Designing a nanobody against protein ninG

A phenylalanine ring stands out among the many charged side chains of this mostly helical site on protein ninG, the target of the nanobody below.

Target sequence: MKKIDLPKLKKKAQEVFNRWIRERDKNFGCISCGGNVDHAGHYFSSGHYTILTFDEINVNGQCLRCNNFLHGNLIHYRMGLVERYGDKIVGELEIKSRNKVKKWDRVELEDIISKYKL

Starting nanobody: QVQLQESGGGLVQAGGSLRLSCAASGTTFRYMNMGWYRQAPGKEREFVAAIKGDGSTKYADSVKGRFTISRDNAKNTVYLQMNSLKPEDTAVYYCAVLPGFSESKRKAAYWGQGTQVTVSS

The predicted pose of the binder on its target:
Amino acid sequence: MKKIDLPKLKKKAQEVFNRWIRERDKNFGCISCGGNVDHAGHYFSSGHYTILTFDEINVNGQCLRCNNFLHGNLIHYRMGLVERYGDKIVGELEIKSRNKVKKWDRVELEDIISKYKL
Amino acid sequence: QVQLQESGGGLVQAGGSLRLSCAASGTTFRYMNMGWYRQAPGKEREFVAAIKGDGSTKYADSVKGRFTISRDNAKNTVYLQMNSLKPEDTAVYYCAVLPGFSESKRKAAYWGQGTQVTVSS
Repeated sequence: MKKIDLPKLKKKAQEVFNRWIRERDKNFGCISCGGNVDHAGHYFSSGHYTILTFDEINVNGQCLRCNNFLHGNLIHYRMGLVERYGDKIVGELEIKSRNKVKKWDRVELEDIISKYKL
Repeated sequence: QVQLQESGGGLVQAGGSLRLSCAASGTTFRYMNMGWYRQAPGKEREFVAAIKGDGSTKYADSVKGRFTISRDNAKNTVYLQMNSLKPEDTAVYYCAVLPGFSESKRKAAYWGQGTQVTVSS
């Protein structure tokens, strides 16, 4: 079996995970404003916080306006996280964000693809 | 795809007890706020009880002291223990996933198919 290179495998895993998030959240509404779910938006960005790339609390449905125009709308994002998950879980996420970097290996990425494919 | 499957409904005499179960899949259960609603014939669906991921609970006034909501995160299951049942508790009971726990956020995002509870006098 030919192995997909690691950056491409990570991209595939992100696509699978983000689709799963949009489906999970379509009836919950945008985490920031309650509007439509257009994107899988991040509280802590996946570019800077690679440990949180596949974190189910860090990634939630967002509307186009909140995610793109309002640059994530992070004050209201956090208010939405607290309402949905509670202060304790959001605090744990914020502590986890202090260890920003994780290198994802092939096995982990394949497990993510398997776990979240629809 | 969040999926909810209720069970445990049936016919019971007034004063009796039933325990409803709702198995959840397609999400990380321990993070989800769960609830029970009911709908009697010809009436609107009404809130019965809710449980937060941390175990905090809320109840409708009509069921306080008689019904207990609980969860088993290892089994991805929420329960409704119904004691001292009355004929007015007769309804289809629905399990739900809630986007928030406050009253304004307890509109369900996902519903189960429902289970019939009938309380005879």

Every structure and binding change here is a model's prediction, not a measurement. Numbering runs sequentially along each chain rather than by an antibody scheme. Each candidate is compared with the parent sequence, the best design so far, and its mutations are kept only if it becomes the new parent. Mutations are always in the nanobody.

1. S102 in CDR3 hydrogen-bonds to the target's E83 through both backbone and side chain. What does S102→W do? Result: It is predicted to weaken binding. The model cannot place this candidate reliably, but losing the small hydroxyl donor beside a carboxylate is a plausible cause.

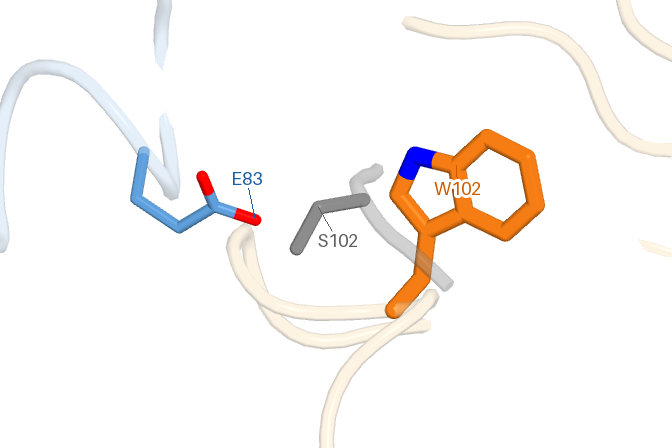
S102→W beside target E83, laid onto the parent's pose, with the old side chain gray, the new one orange and target residues blue. Each close-up shows one of several predicted models, with close polar atoms joined by dashes; a bond that most other predictions lack is treated as absent in the text.

2. K105 in CDR3 rests against the target's E83. How does K105→T fare? Result: Computed binding goes down, and the pose is uncertain. Threonine may be too short to cover E83, and it removes a positive charge near that acid.

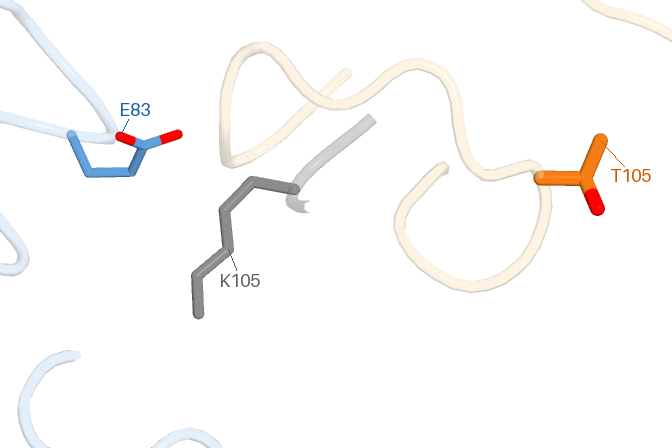
K105→T near target E83, laid onto the parent's pose.

3. Y110 in CDR3 hydrogen-bonds to the target backbone at E23 and R24 and lies against N27 and F28. What follows from Y110→D? Result: Affinity is expected to fall sharply. No dependable pose emerges, but aspartate presumably replaces neither the ring's surface nor the hydroxyl that donates to the backbone.

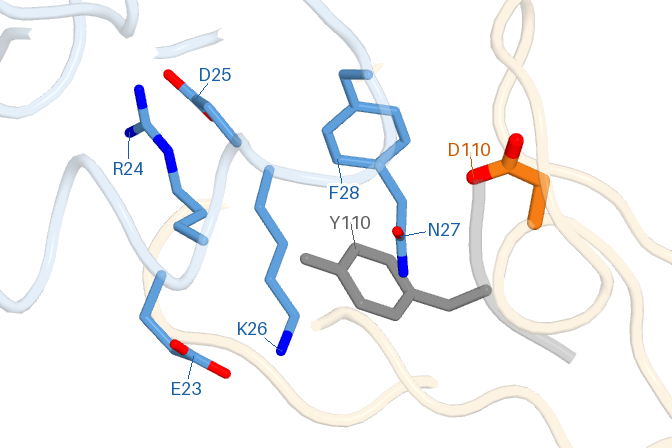
Y110→D with target residues E23 through F28.

4. N33 in CDR1 hydrogen-bonds to the backbone of the target's R84. What is the effect of N33→E? Result: The mutation is predicted to weaken binding greatly, leaving the docking in doubt. An amide can donate to a backbone carbonyl, whereas a carboxylate cannot and may also be repelled by the target's E83.

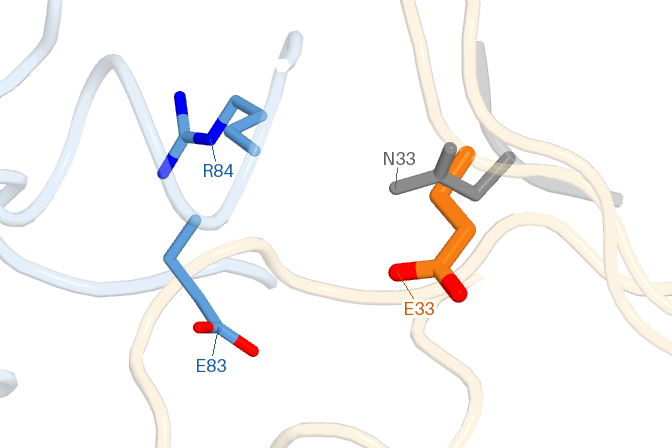
N33→E with target E83 and R84.

5. Y31 in CDR1 contacts the target's I57, Y85 and I89, while F101 and S102 in CDR3 hydrogen-bond to its E83. What about Y31→E + F101→L + S102→R? Result: Computed binding drops, with no trustworthy pose. Putting a charge against a hydrophobic patch could be costly, as could losing the serine hydroxyl, but the three effects cannot be separated.

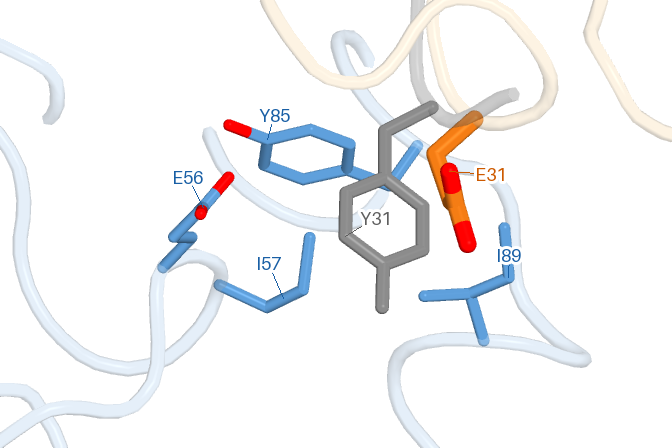
Y31→E with target E56, I57, Y85 and I89.

6. Y110 spans the target's E23, R24, N27 and F28. How does Y110→R compare? Result: It is expected to reduce affinity, and its placement is unclear. Both charges have now fared worse than tyrosine here, suggesting that the ring and its hydroxyl matter more than charge.

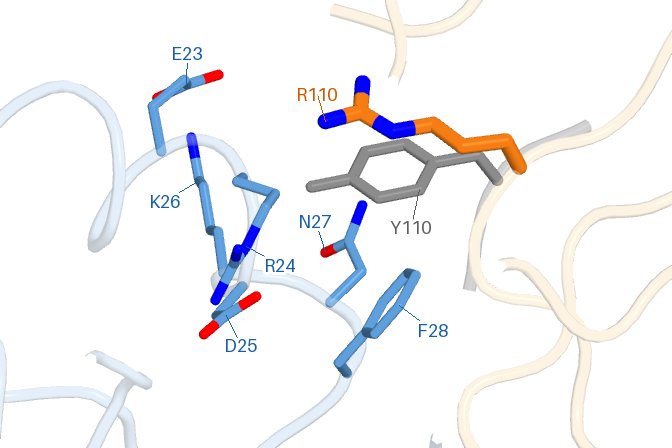
Y110→R with target residues E23 through F28.

7. P99 in CDR3 sits against the target's F28. What does P99→K change? Result: Computed binding goes up, and this becomes the parent sequence. K99 keeps the F28 contact and adds a hydrogen bond to the target backbone at N27. Lysine probably suits the spot by combining a greasy stem with a hydrogen-bond donor.

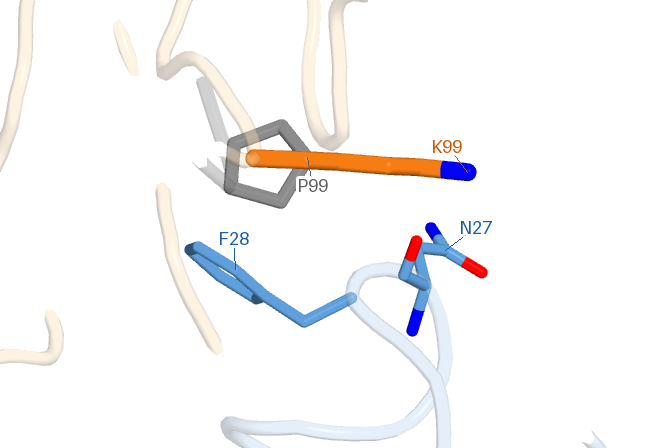
P99→K with target N27 and F28.

8. The nanobody's T28, in CDR1, hydrogen-bonds to the target's E56. What happens with T28→Q? Result: Binding is predicted to weaken. Glutamine still touches E56 but loses the hydrogen bond, so the short hydroxyl seems better positioned for this carboxylate.

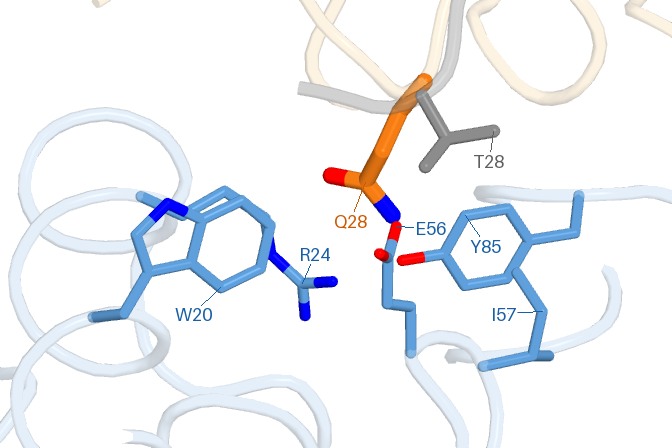
T28→Q with target E56 and nearby W20, R24, I57 and Y85.

9. A109 in CDR3 nestles against the target's N27 and F28, with a backbone hydrogen bond to N27. How does A109→V fare? Result: Expected affinity declines. Valine touches both residues but loses that bond, and N27 also loses its bond to the nanobody's K99 and its contact with Y110. The branched side chain may push the loop out of position.

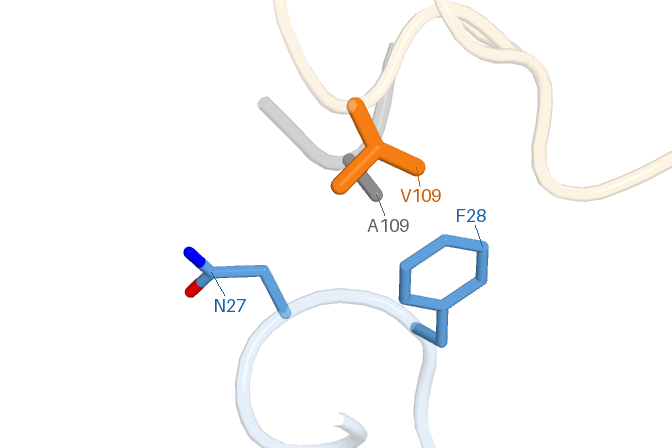
A109→V with target N27 and F28.

10. In CDR3, K99 and A109 both engage the target's N27 and F28, while G100 only grazes its E83. What comes of K99→S + G100→R + A109→F? Result: Computed binding falls steeply, and the model settles on no reliable arrangement. Lost reach at 99 or crowding at 100 or 109 could each contribute.

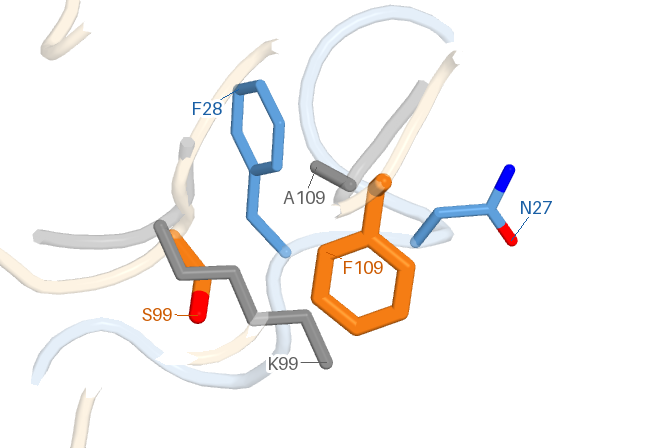
A109→F and K99→S with target N27 and F28.

11. Y110 still bonds to the target backbone at E23 and R24 and covers N27 and F28. What does Y110→E do? Result: It is predicted to weaken binding. E110 trades those contacts for a hydrogen bond to N27. The nanobody's N33 gains a bond to the target's E83 backbone, but its T28, K99 and A109 each lose one. Again, a charged side chain appears unable to stand in for tyrosine.

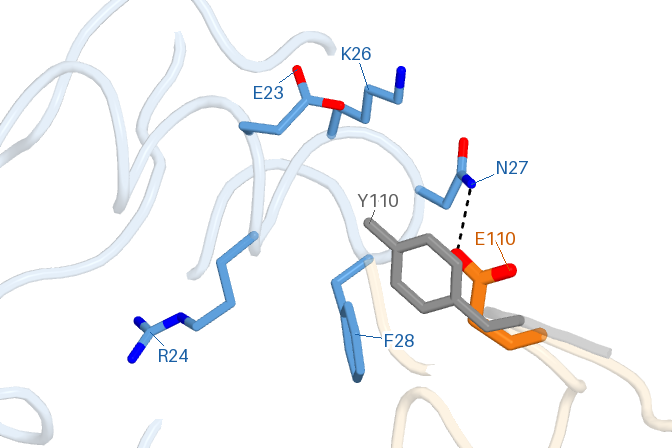
Y110→E with target E23, R24, K26, N27 and F28.

12. In the parent sequence, M32 in CDR1 and D54 in CDR2 have no lasting target contact, and K52 in CDR2 just brushes the target's G86. How about M32→Y + K52→S + D54→E? Result: The set is expected to enhance affinity and becomes the parent sequence. Y32 meets the target's F28 and Y85, while S52 has no steady partner. E54 touches the target's G86 and K88 and hydrogen-bonds to the backbone of D87 and K88. The nanobody's N33 gains a bond to the E83 backbone, though K99, A109 and Y110 each lose one. Aromatic packing and glutamate's longer reach may both help, but neither is tested alone.

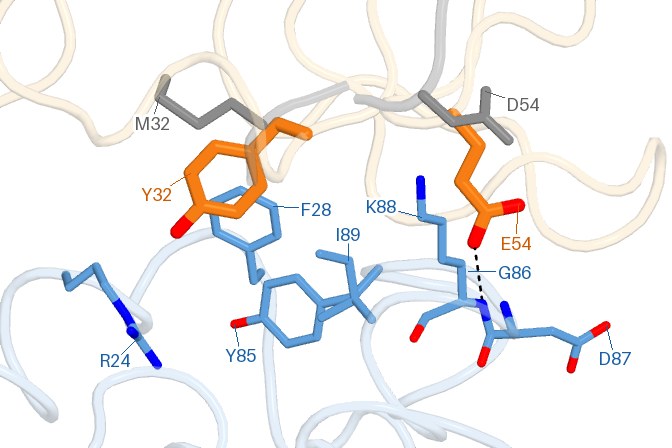
D54→E and M32→Y with target F28 and residues Y85 through I89.

13. Y32 lies against the target's F28 and Y85, S52 makes no regular contact, and K99 rests on F28. What is the effect of Y32→F + S52→R + K99→Q? Result: Computed binding goes down. F32 keeps both contacts and adds the target's R24, and Q99 stays on F28 while bonding to the N27 backbone. However, R52 merely skims target residues V82 through G86, and E54 loses its G86 contact and both backbone bonds. The bulky arginine may dislodge E54, though no mutation is isolated.

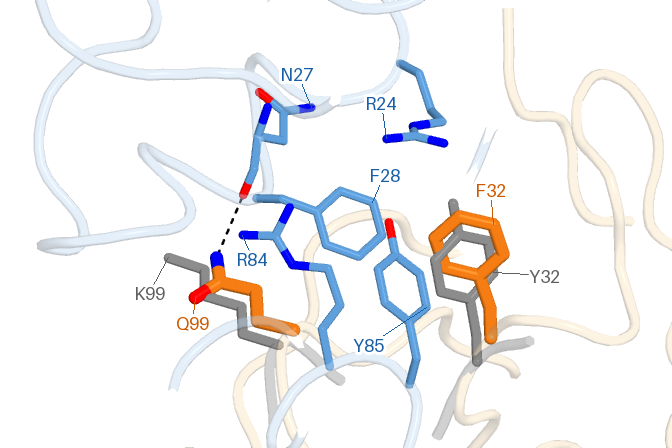
Y32→F and K99→Q with target R24, N27, F28, R84 and Y85.

14. L98 in CDR3 has only a glancing contact with the target's F28. What does L98→M do? Result: Predicted binding is essentially unchanged, and the parent sequence stays. Methionine is just as peripheral, which probably explains why the swap matters little.

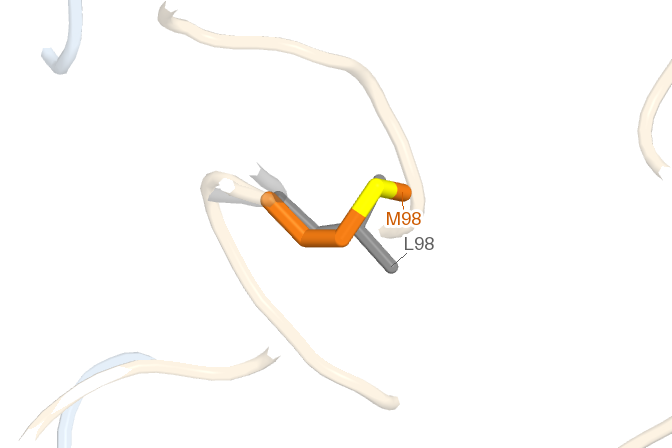
L98→M, with no target residue close enough to be drawn.

15. E54 holds the target backbone at D87 and K88, G100 grazes its E83, and A109 touches its N27 and F28. What follows from E54→D + G100→F + A109→W? Result: The combination is expected to reduce affinity greatly, and the pose shifts. D54 retains only contact with K88, F100 meets E83 and R84, and W109 meets R24, F28 and Y85. The nanobody's T27 and T28 find new contacts, but Y31 leaves the target's Y85, Y32 leaves its F28, and N33 loses the E83 bond. The two large rings may force the move, while aspartate may be too short for the backbone bonds.

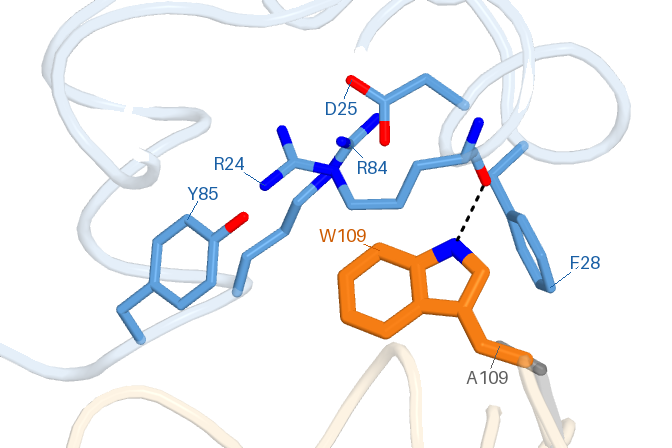
A109→W with target R24, D25, F28, R84 and Y85, the old binder laid onto the new pose.

16. V97 in CDR3 contacts the target's F28. How does V97→F fare? Result: It is predicted to strengthen binding greatly and becomes the parent sequence. F97 contacts the same ring, and the nanobody's Y110 regains its bond to the target's E23 backbone. The larger aromatic side chain likely fills the space around F28 more completely.

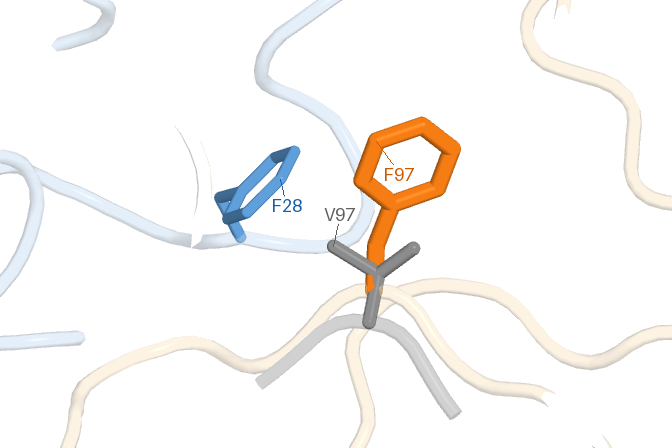
V97→F with target F28.

17. In CDR1, G26 lightly touches the target's W20 and T28 bonds to its E56, while A109 in CDR3 sits against its N27 and F28. What about G26→R + T28→L + A109→G? Result: Computed binding goes down sharply. R26 forms a salt bridge with the target's D25 and bonds to the R24 backbone, but also presses against the like-charged R24 side chain. L28 touches E56 and I57 without a hydrogen bond, although the nanobody's T27 gains one to E56. G109 hardly reaches its former partners, and E54 loses its bond to the target's D87. Repulsion and lost contacts may share the blame.

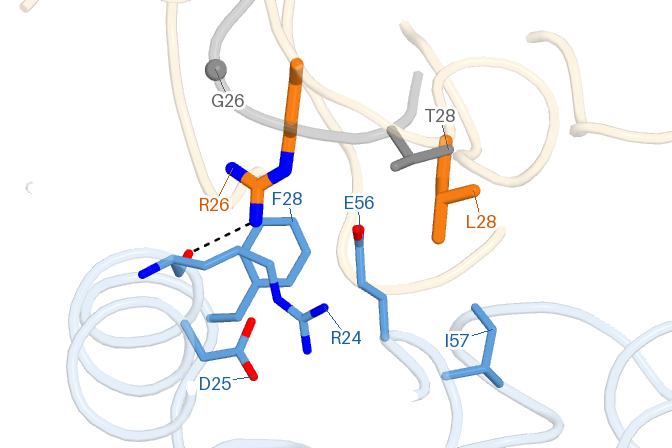
G26→R and T28→L with target R24, D25, F28, E56 and I57.

The best design is candidate 16, which carries M32→Y + K52→S + D54→E + V97→F + P99→K. It is predicted to bind far more strongly than the starting nanobody, with a confidently modelled interface.

Final nanobody: QVQLQESGGGLVQAGGSLRLSCAASGTTFRYYNMGWYRQAPGKEREFVAAISGEGSTKYADSVKGRFTISRDNAKNTVYLQMNSLKPEDTAVYYCAFLKGFSESKRKAAYWGQGTQVTVSS

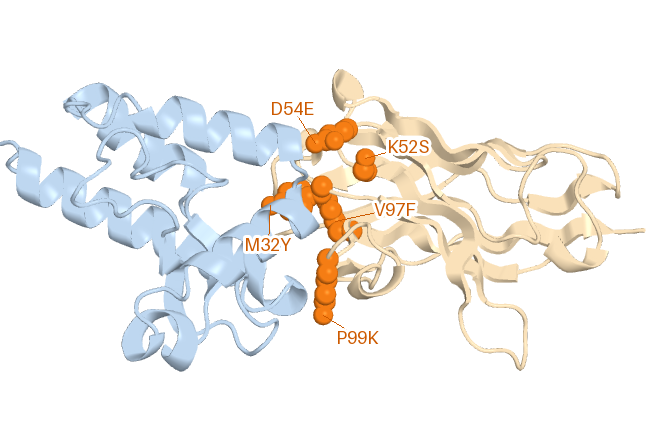
The final complex, with the target pale blue, the nanobody pale orange and side chains that differ from the start as orange spheres.

What does this target want from a binder? Above all, the predictions favor surrounding its F28 with rings and other nonpolar surfaces, supplied by the nanobody's Y32, F97, A109, Y110 and the stem of K99. The evidence is clearest for phenylalanine at 97, lysine over proline at 99, and tyrosine at 110, which also bonds to the target backbone at E23 and R24. Y31 covers the neighboring hydrophobic patch of target I57, Y85 and I89.

Around this core, the predictions favor compact hydrogen-bond donors: T28 for the target's E56, S102 for its E83, and N33 for its backbone at E83 and R84. The long K105 is preferred to threonine beside E83. Glutamate at 54 reaches the target backbone at D87 and K88, although its benefit is seen only alongside other mutations.

The predictions argue against charged residues at 110, an acid at 33, and giving up the hydroxyls at 28 and 102. Alanine remains the safest choice at 109. Added bulk at 52 or 100 and arginine at 26 are also suspect, though each is tried only in combination.